User: The target is the urease accessory protein UreE from Bacilli: MIIEEIQGNIANLTAEEKSKHIEKVYLENSDLVKRIQRVTTDHGTELGIRLRQPIDLQYGDILYQDETNMIVVDVNSEDLLVIQPRTLQEMGDIAHQLGNRHLPAQFTETEMLVQYDYLVEDLLKTLGIPYSHEDRKVNKAFRHIGHSHD

The starting 65-residue minibinder is: GDEFEYFYEDPNVNAFYLLLYYIKRALKKGASIEEVRKDLAYFKSLFSDNDSEEELEEMAKEVFQ

Modelled complex:
């Protein structure tokens, strides 16, 4: 079976619409940007992904659905530095340093997320900026800027 | 869903836009204009090694419209 387009995302479905039998494809963060790949579900179903559009996969993307079954993207947890600046100035200081190092980051209202890097951890200690080292699922790819389909 | 993200070619540009959106959020929550101007000036000073002040000002205008 070859999947050429995303059918939607489970975040947009009601609980009743999600009551189908669900198989999951667990991806690493680095796999979310691969438009062409072979994958196996948690139930052993093998399928190919060959997206026609230049989009990334993300958590909850529906690869396949019919009346009784749904195949959905999930993600494996990964090591993160979860950075919790106390002030806008601390946020500015760390964002500027991460930019200078060309590190992709993701941001919530209160947190800055980067993939674990011991040099970044040392920087945070030097700056005195609060952080934790955590294992978390990240819904979207961390991308280095300038990758092929920007 | 409410995760802030955007991708530009330059990670310093991404970082500066991120900080502008944090200021915009602070304004929405009732931050004073004086505090906002101080934070914006601080951010422009930090990023002056990457972009000209004119370029940084144009990015700020885009976000704050």
């Amino acid at each position: 079976m070859i999947i050429e387009e995303i059918q939607g995302n489970i975040a947009n479905l009601t609980a009743e619409e999600k009551s189908k039998h669900i198989e999951k494809v667990y991806l690493e963060n680095s796999d979310l940007v691969k438009r062409i790949q072979r994958v196996t579900t948690d139930h052993g179903t093998e399928l190919g992904i060959r997206l026609r559009q230049p989009i990334d996969l993300q958590y909850g993307d529906i690869l396949y659905q019919d009346e009784t079954n749904m195949i959905v993207v999930d993600v494996n947890s990964e090591d993160l530095l979860v950075i919790q600046p106390r002030t806008l100035q601390e946020m500015g200081d760390i964002a500027h340093q991460l930019g200078n190092r060309h590190l992709p980051a993701q941001f919530t209202e209160t947190e800055m997320l980067v993939q674990y890097d011991y040099l970044v951890e040392d920087l945070l200690k030097t700056l005195g900026i609060p952080y934790s080292h955590e294992d978390r699922k990240v819904n979207k790819a961390f991308r280095h800027i300038g990758h092929s389909h920007d | 869903g409410d995760e802030f993200e955007y991708f530009y070619e330059d990670p310093n540009v991404n970082a500066f836009y991120l900080l502008l959106y944090y200021i915009k959020r602070a304004l929405k929550k009732g931050a004073s204009i004086e505090e906002v101007r101080k934070d914006l000036a601080y951010f422009k000073s930090l990023f002056s090694d990457n972009d000209s002040e004119e370029e940084l000002e144009e990015m700020a205008k885009e976000v704050f419209q």

Where do they meet?

Expert: Two binder helices lie against the target helix spanning L88 to N100. Binder helix 1 also reaches the target loop carrying F107 and E109, while the binder's opening loop meets target K140 and R143. All structures and binding outcomes here are computed, and none has been measured.

User: What happens with L18->Y, I23->L and D51->F?

Expert: L18, in helix 1, rests on target F107, while I23 and D51 have no steady partner. The mutant is predicted to bind far more tightly and becomes the running best. Y18 spans target M91, F107 and M112, so its ring may fill this hydrophobic patch better, though the three changes share the credit.

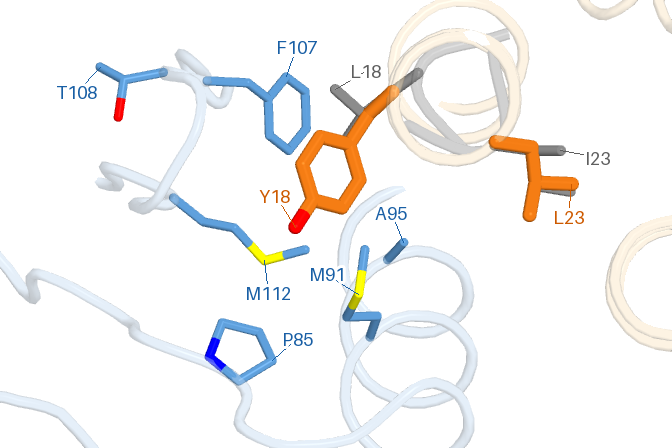
L18->Y and I23->L near target M91, F107 and M112, with old side chains gray, new ones orange and target residues blue. Dashes in these pictures mark polar contacts in a single prediction; only those that persist from model to model count as bonds in the text.

User: Building on that, what about Y6->D and F47->S?

Expert: Loop residue Y6 touches target F107, and F47 in helix 2 meets target H96. Predicted affinity decreases sharply, and no reliable pose emerges. Replacing two rings with small polar groups probably costs packing.

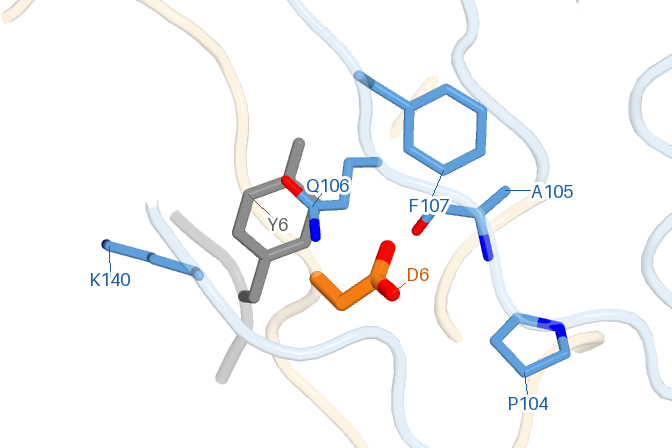
Y6->D, overlaid on the earlier pose, near target Q106 and F107.

User: And D2->K, F47->L and N50->L?

Expert: D2 grazes target E109, F47 leans on H96, and N50 hydrogen-bonds to H96 and N100. This mutant is predicted to bind much worse. Its placement is uncertain, but a leucine side chain cannot supply asparagine's hydrogen bonds, which may contribute.

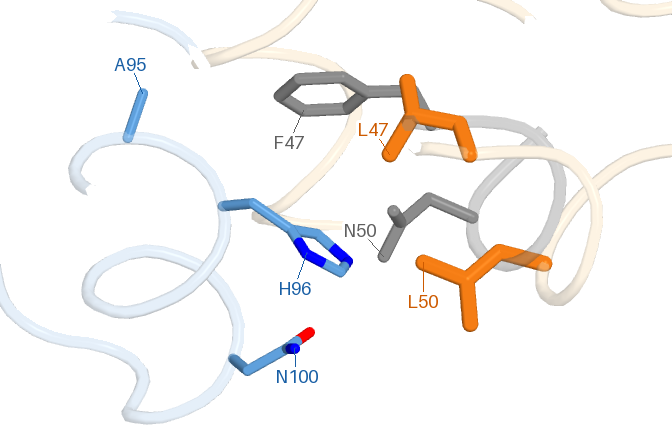
N50->L and F47->L beside target H96 and N100.

User: How do F4->Y, Y18->L and R25->H fare?

Expert: F4 touches target F107, Y18 covers the hydrophobic patch, and R25 lies against E109. The modelled interaction gets much weaker. The binder shifts: H25 hydrogen-bonds to E109, but Y4 loses steady contact and L18 keeps only F107. Reduced coverage of the patch is a likely cause.

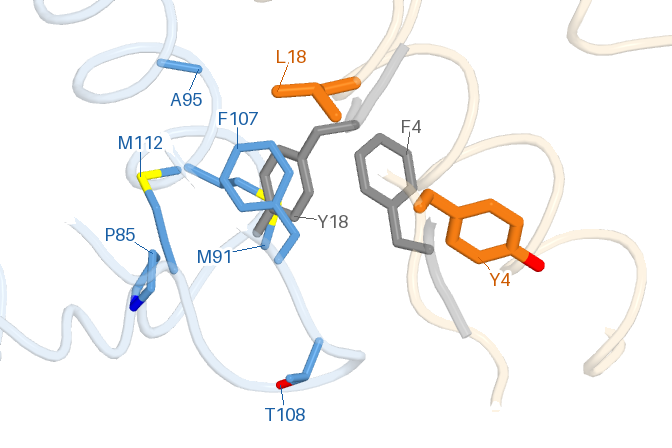
Y18->L and F4->Y near target M91, F107 and M112.

User: What about F4->Q, N14->F and Y18->H?

Expert: F4 and Y18 both contact target F107, while N14 only brushes it and A105. The combination is computed to be unfavorable. In a shifted pose, F14 reaches target F107 and I145, but Q4 disengages and H18 loses both methionines. The smaller, more polar histidine may suit them poorly.

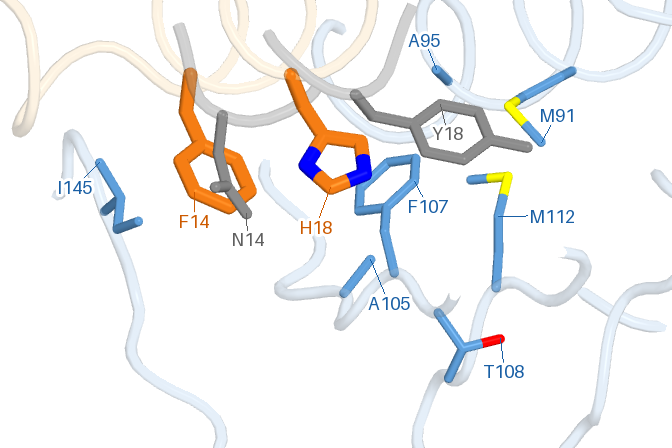
Y18->H and N14->F near target M91, F107 and I145.

User: What do R25->M and F43->W do?

Expert: R25 meets target E109, and F43 in helix 2 covers target L88 and G92. The mutant is predicted to bind far more weakly, without a dependable pose. Tryptophan may be too bulky for the close approach that glycine permits, and methionine removes a positive charge beside E109.

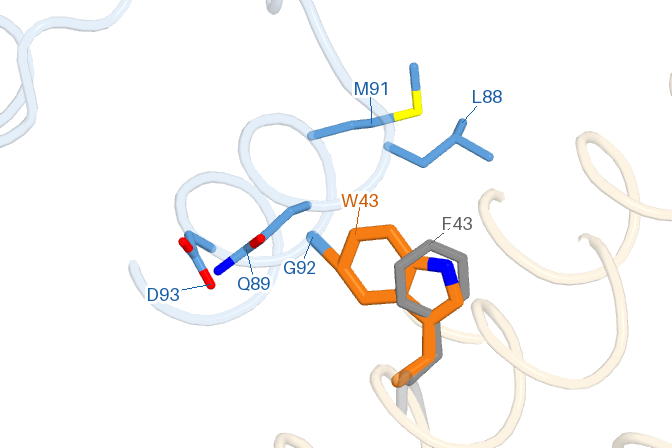
F43->W facing target L88 and G92.

User: And Y6->F, Y22->W and K29->L?

Expert: Y6 touches target F107, Y22 in helix 1 sits on M91, and K29 forms a salt bridge with E109. Predicted affinity decreases. W22 spreads across target L88, M91 and E109, but Y18 loses M91, and neither F6 nor L29 holds a contact. These losses, including the salt bridge, may outweigh the added packing.

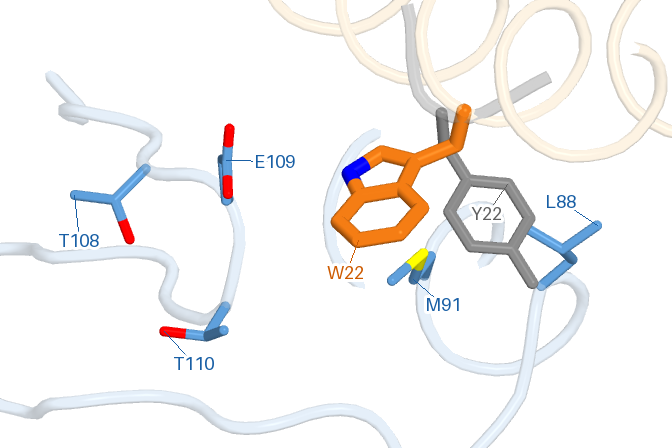
Y22->W near target L88, M91 and E109.

User: What comes of Y18->F, D39->F and F47->Y?

Expert: Y18 occupies the hydrophobic patch, while D39 and F47 in helix 2 meet target L88 and H96, respectively. The set is computed to be strongly unfavorable. All three positions keep their partners and F39 adds target Q89, so the contacts do not explain the result.

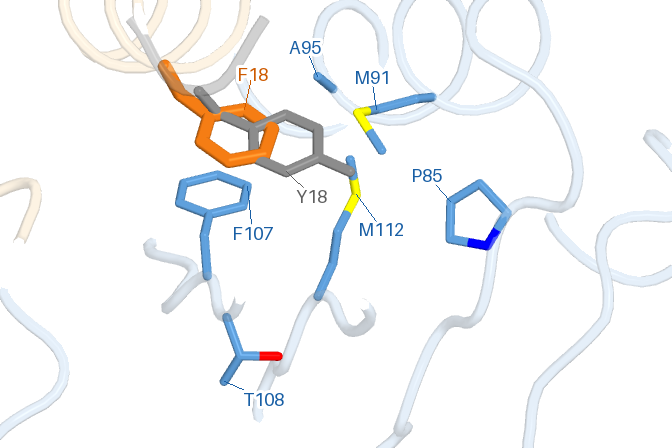
Y18->F against target M91, F107 and M112.

User: How about L19->M with L46->Q?

Expert: L19 in helix 1 lies over target M91, G92 and A95. L46 in helix 2 also covers G92, and its backbone hydrogen-bonds to H96. The modelled interaction gets far weaker, leaving the pose unresolved. This shallow surface may prefer leucine to more flexible or polar side chains.

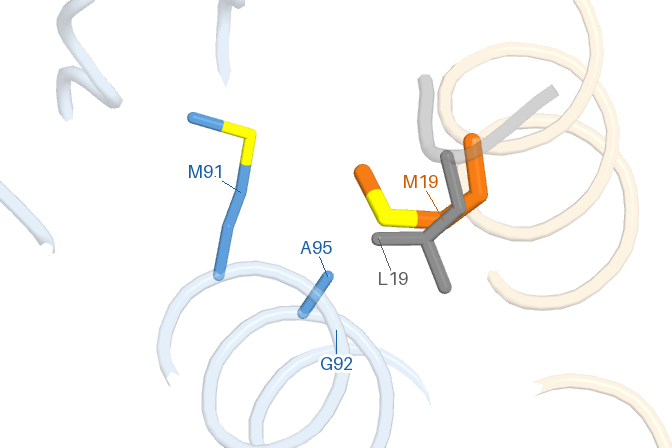
L19->M over target M91, G92 and A95.

User: And F4->R, A15->T and L19->H?

Expert: F4 contacts target F107, A15 faces A95, and L19 covers M91, G92 and A95. The mutant is predicted to bind much worse and cannot be placed reliably. All three changes put polar groups at nonpolar contacts, where burying them is probably costly.

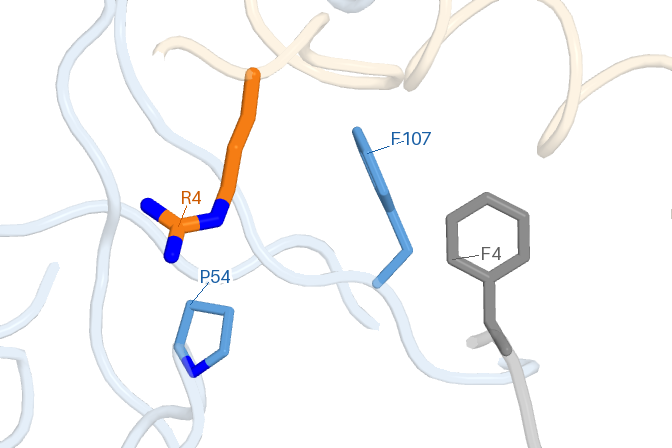
F4->R, overlaid on the earlier pose, near target P54 and F107.

User: What about Y6->F with L46->E?

Expert: Y6 rests on target F107 and L46 on target G92. Predicted affinity decreases steeply, with no trustworthy pose. Burying glutamate's charge against glycine could be responsible, although its effect is not isolated.

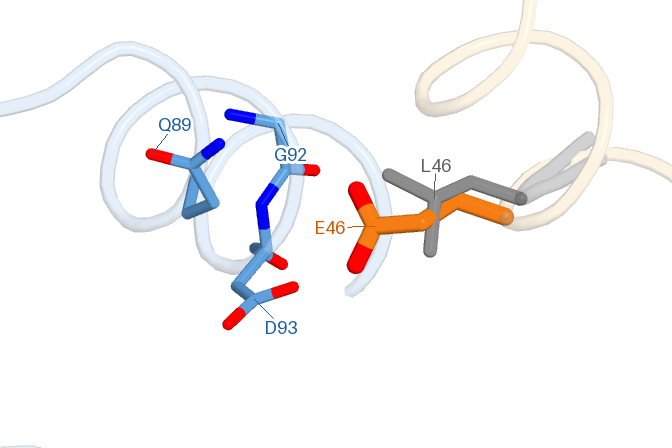
L46->E near target G92 and D93.

User: How do Y18->F, L19->I and K29->T compare?

Expert: Y18 and L19 share target M91, and K29 pairs with E109. This mutant is predicted to bind more weakly than the running best. F18 loses target M112, I19 retains only G92, and the salt bridge disappears. Isoleucine branches nearer the backbone than leucine, which may spoil the fit.

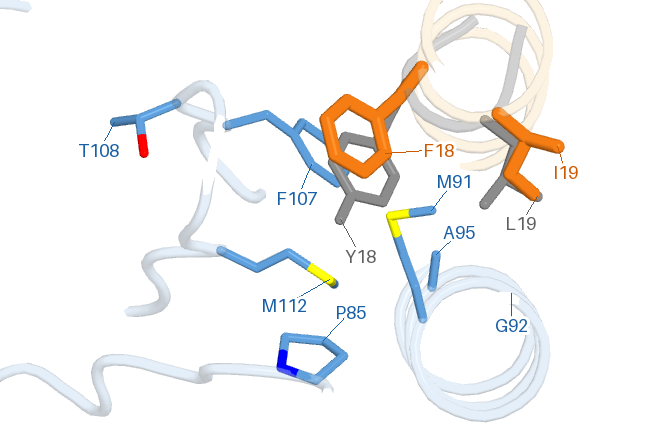
Y18->F and L19->I near target M91, G92 and F107.

User: What happens with Y22->Q and D39->Y?

Expert: Y22 sits on target M91 and D39 on target L88. The pair is predicted to bind better and is carried forward into the running best. Q22 keeps M91 and hydrogen-bonds to the backbone of target E109, while Y39 covers L88 and Q89. Either the amide's hydrogen bond or the ring's broader packing could account for the gain.

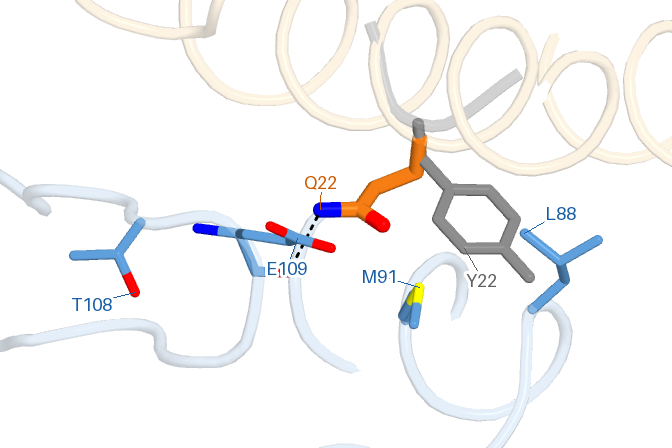
Y22->Q beside target M91 and E109.

User: From there, what about D10->P, R25->H and F43->N?

Expert: Loop residue D10 skims target I145, R25 now forms a salt bridge with E109, and F43 covers L88 and G92. The changes are computed to be highly unfavorable. No clear pose results, but giving up both a charge pair and a hydrophobic ring is a plausible cause.

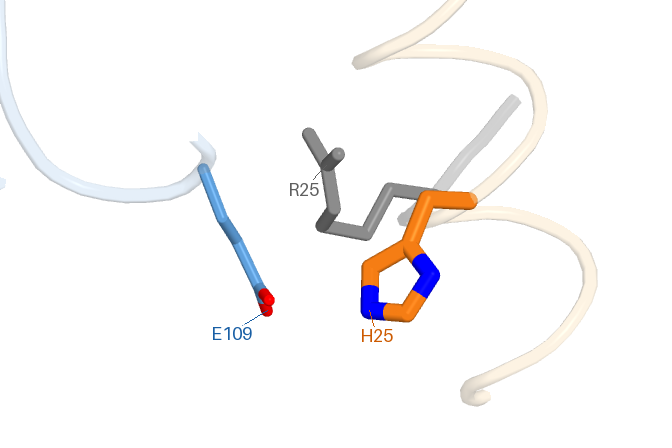
R25->H, overlaid on the earlier pose, beside target E109.

User: And L19->V, Q22->F and Y42->L?

Expert: L19 covers target M91, G92 and A95. Q22 hydrogen-bonds to the E109 backbone, and Y42 in helix 2 to Q89 and D93. The modelled interaction gets much weaker. V19 keeps only M91, F22 touches L88 and M91, and L42 touches Q89. Nonpolar packing apparently cannot replace the lost hydrogen bonds, and valine may be too short.

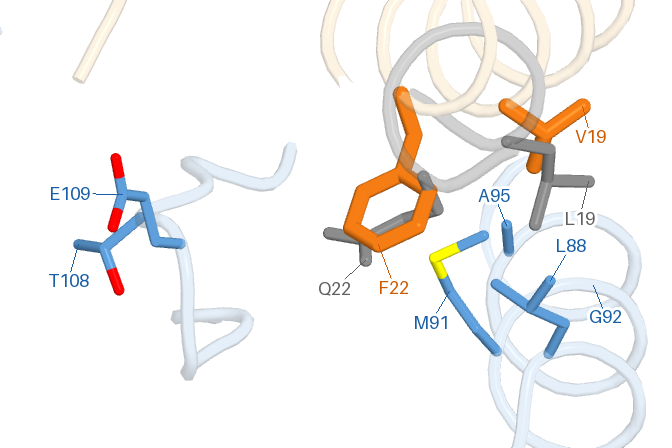
Q22->F and L19->V near target L88, M91 and E109.

User: What do E35->L and L46->F do?

Expert: E35 in helix 2 hardly reaches target L88, while L46 lies on G92 and H96. Predicted affinity decreases greatly. L35 has no steady partner, and F46 keeps both neighbors but loses the backbone hydrogen bond to H96. The larger ring may hold the helices apart.

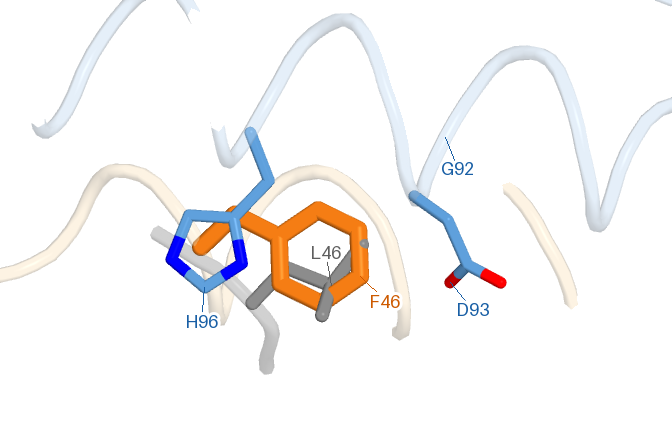
L46->F against target G92 and H96.

User: How about D10->S, L46->S and F47->N?

Expert: D10 brushes target I145, while L46 and F47 together cover G92 and H96. The mutant is predicted to bind far worse, and its pose is unsettled. Small polar side chains probably strip helix 2 of much of its hydrophobic face.

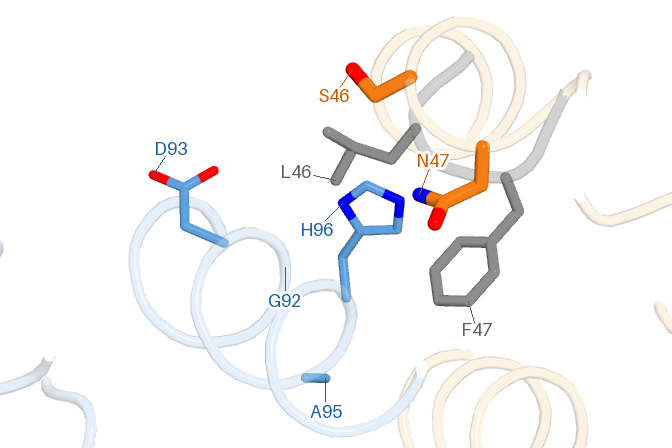
L46->S and F47->N, overlaid on the earlier pose, near target G92 and H96.

User: And Y6->K, F7->I and D10->Q?

Expert: In the opening loop, Y6 now has no steady partner, F7 rests on target R143, and D10 grazes I145. The mutant is predicted to bind more tightly and becomes the running best. I7 meets target Q106 and K140, while K6 stays free and Q10 remains marginal. Binder E5 and N14 gain backbone-mediated hydrogen bonds to target K140 and A105, though F4, Y18 and L19 each lose a packing partner. The loop may settle more favorably, but no single change can be credited.

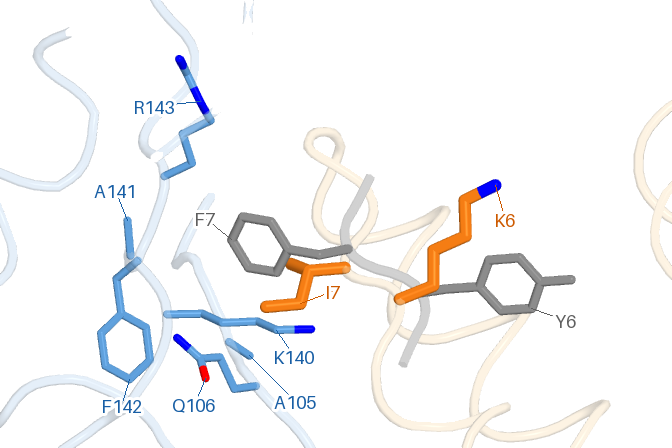
F7->I and Y6->K near target Q106, K140 and R143.

User: Which design ranks highest overall?

Expert: The overall best is: GDEFEKIYEQPNVNAFYYLLYQLKRALKKGASIEEVRKYLAYFKSLFSDNFSEEELEEMAKEVFQ

It carries Y6->K, F7->I, D10->Q, L18->Y, Y22->Q, I23->L, D39->Y and D51->F. It is predicted to bind far better than the start, with a confidently modelled interface.

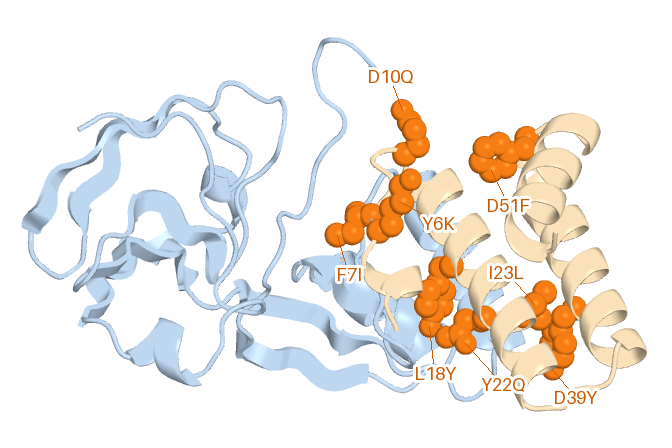
The final complex, with the target pale blue, the binder pale orange and side chains that differ from the start as orange spheres.

User: What does this target want from a binder?

Expert: Because the changes come in groups, preferences at single positions are inferences. The predictions favor a closely fitted nonpolar face against the target helix: small A15 opposite target A95, leucines at binder positions 19 and 46 around G92, and phenylalanines at 43 and 47 against L88 and H96.

They also favor side chains that both pack and hydrogen-bond. In the best design, binder Y18 covers target M91 and F107 while bonding to the backbone of T108 and E109, and Q22 also bonds to the E109 backbone. Binder Y39 and Y42 cover target Q89, with Y42 bonding to D93. At the edges, the predictions favor positive R25 and K29 beside target E109, and polar D49 and N50 beside target H96 and N100.

The opening loop has room for variation. The things to avoid are polar or charged groups in the nonpolar face, extra bulk at binder positions 43 and 46, substitutes for Y18 or L19, and loss of the charge pairs with target E109.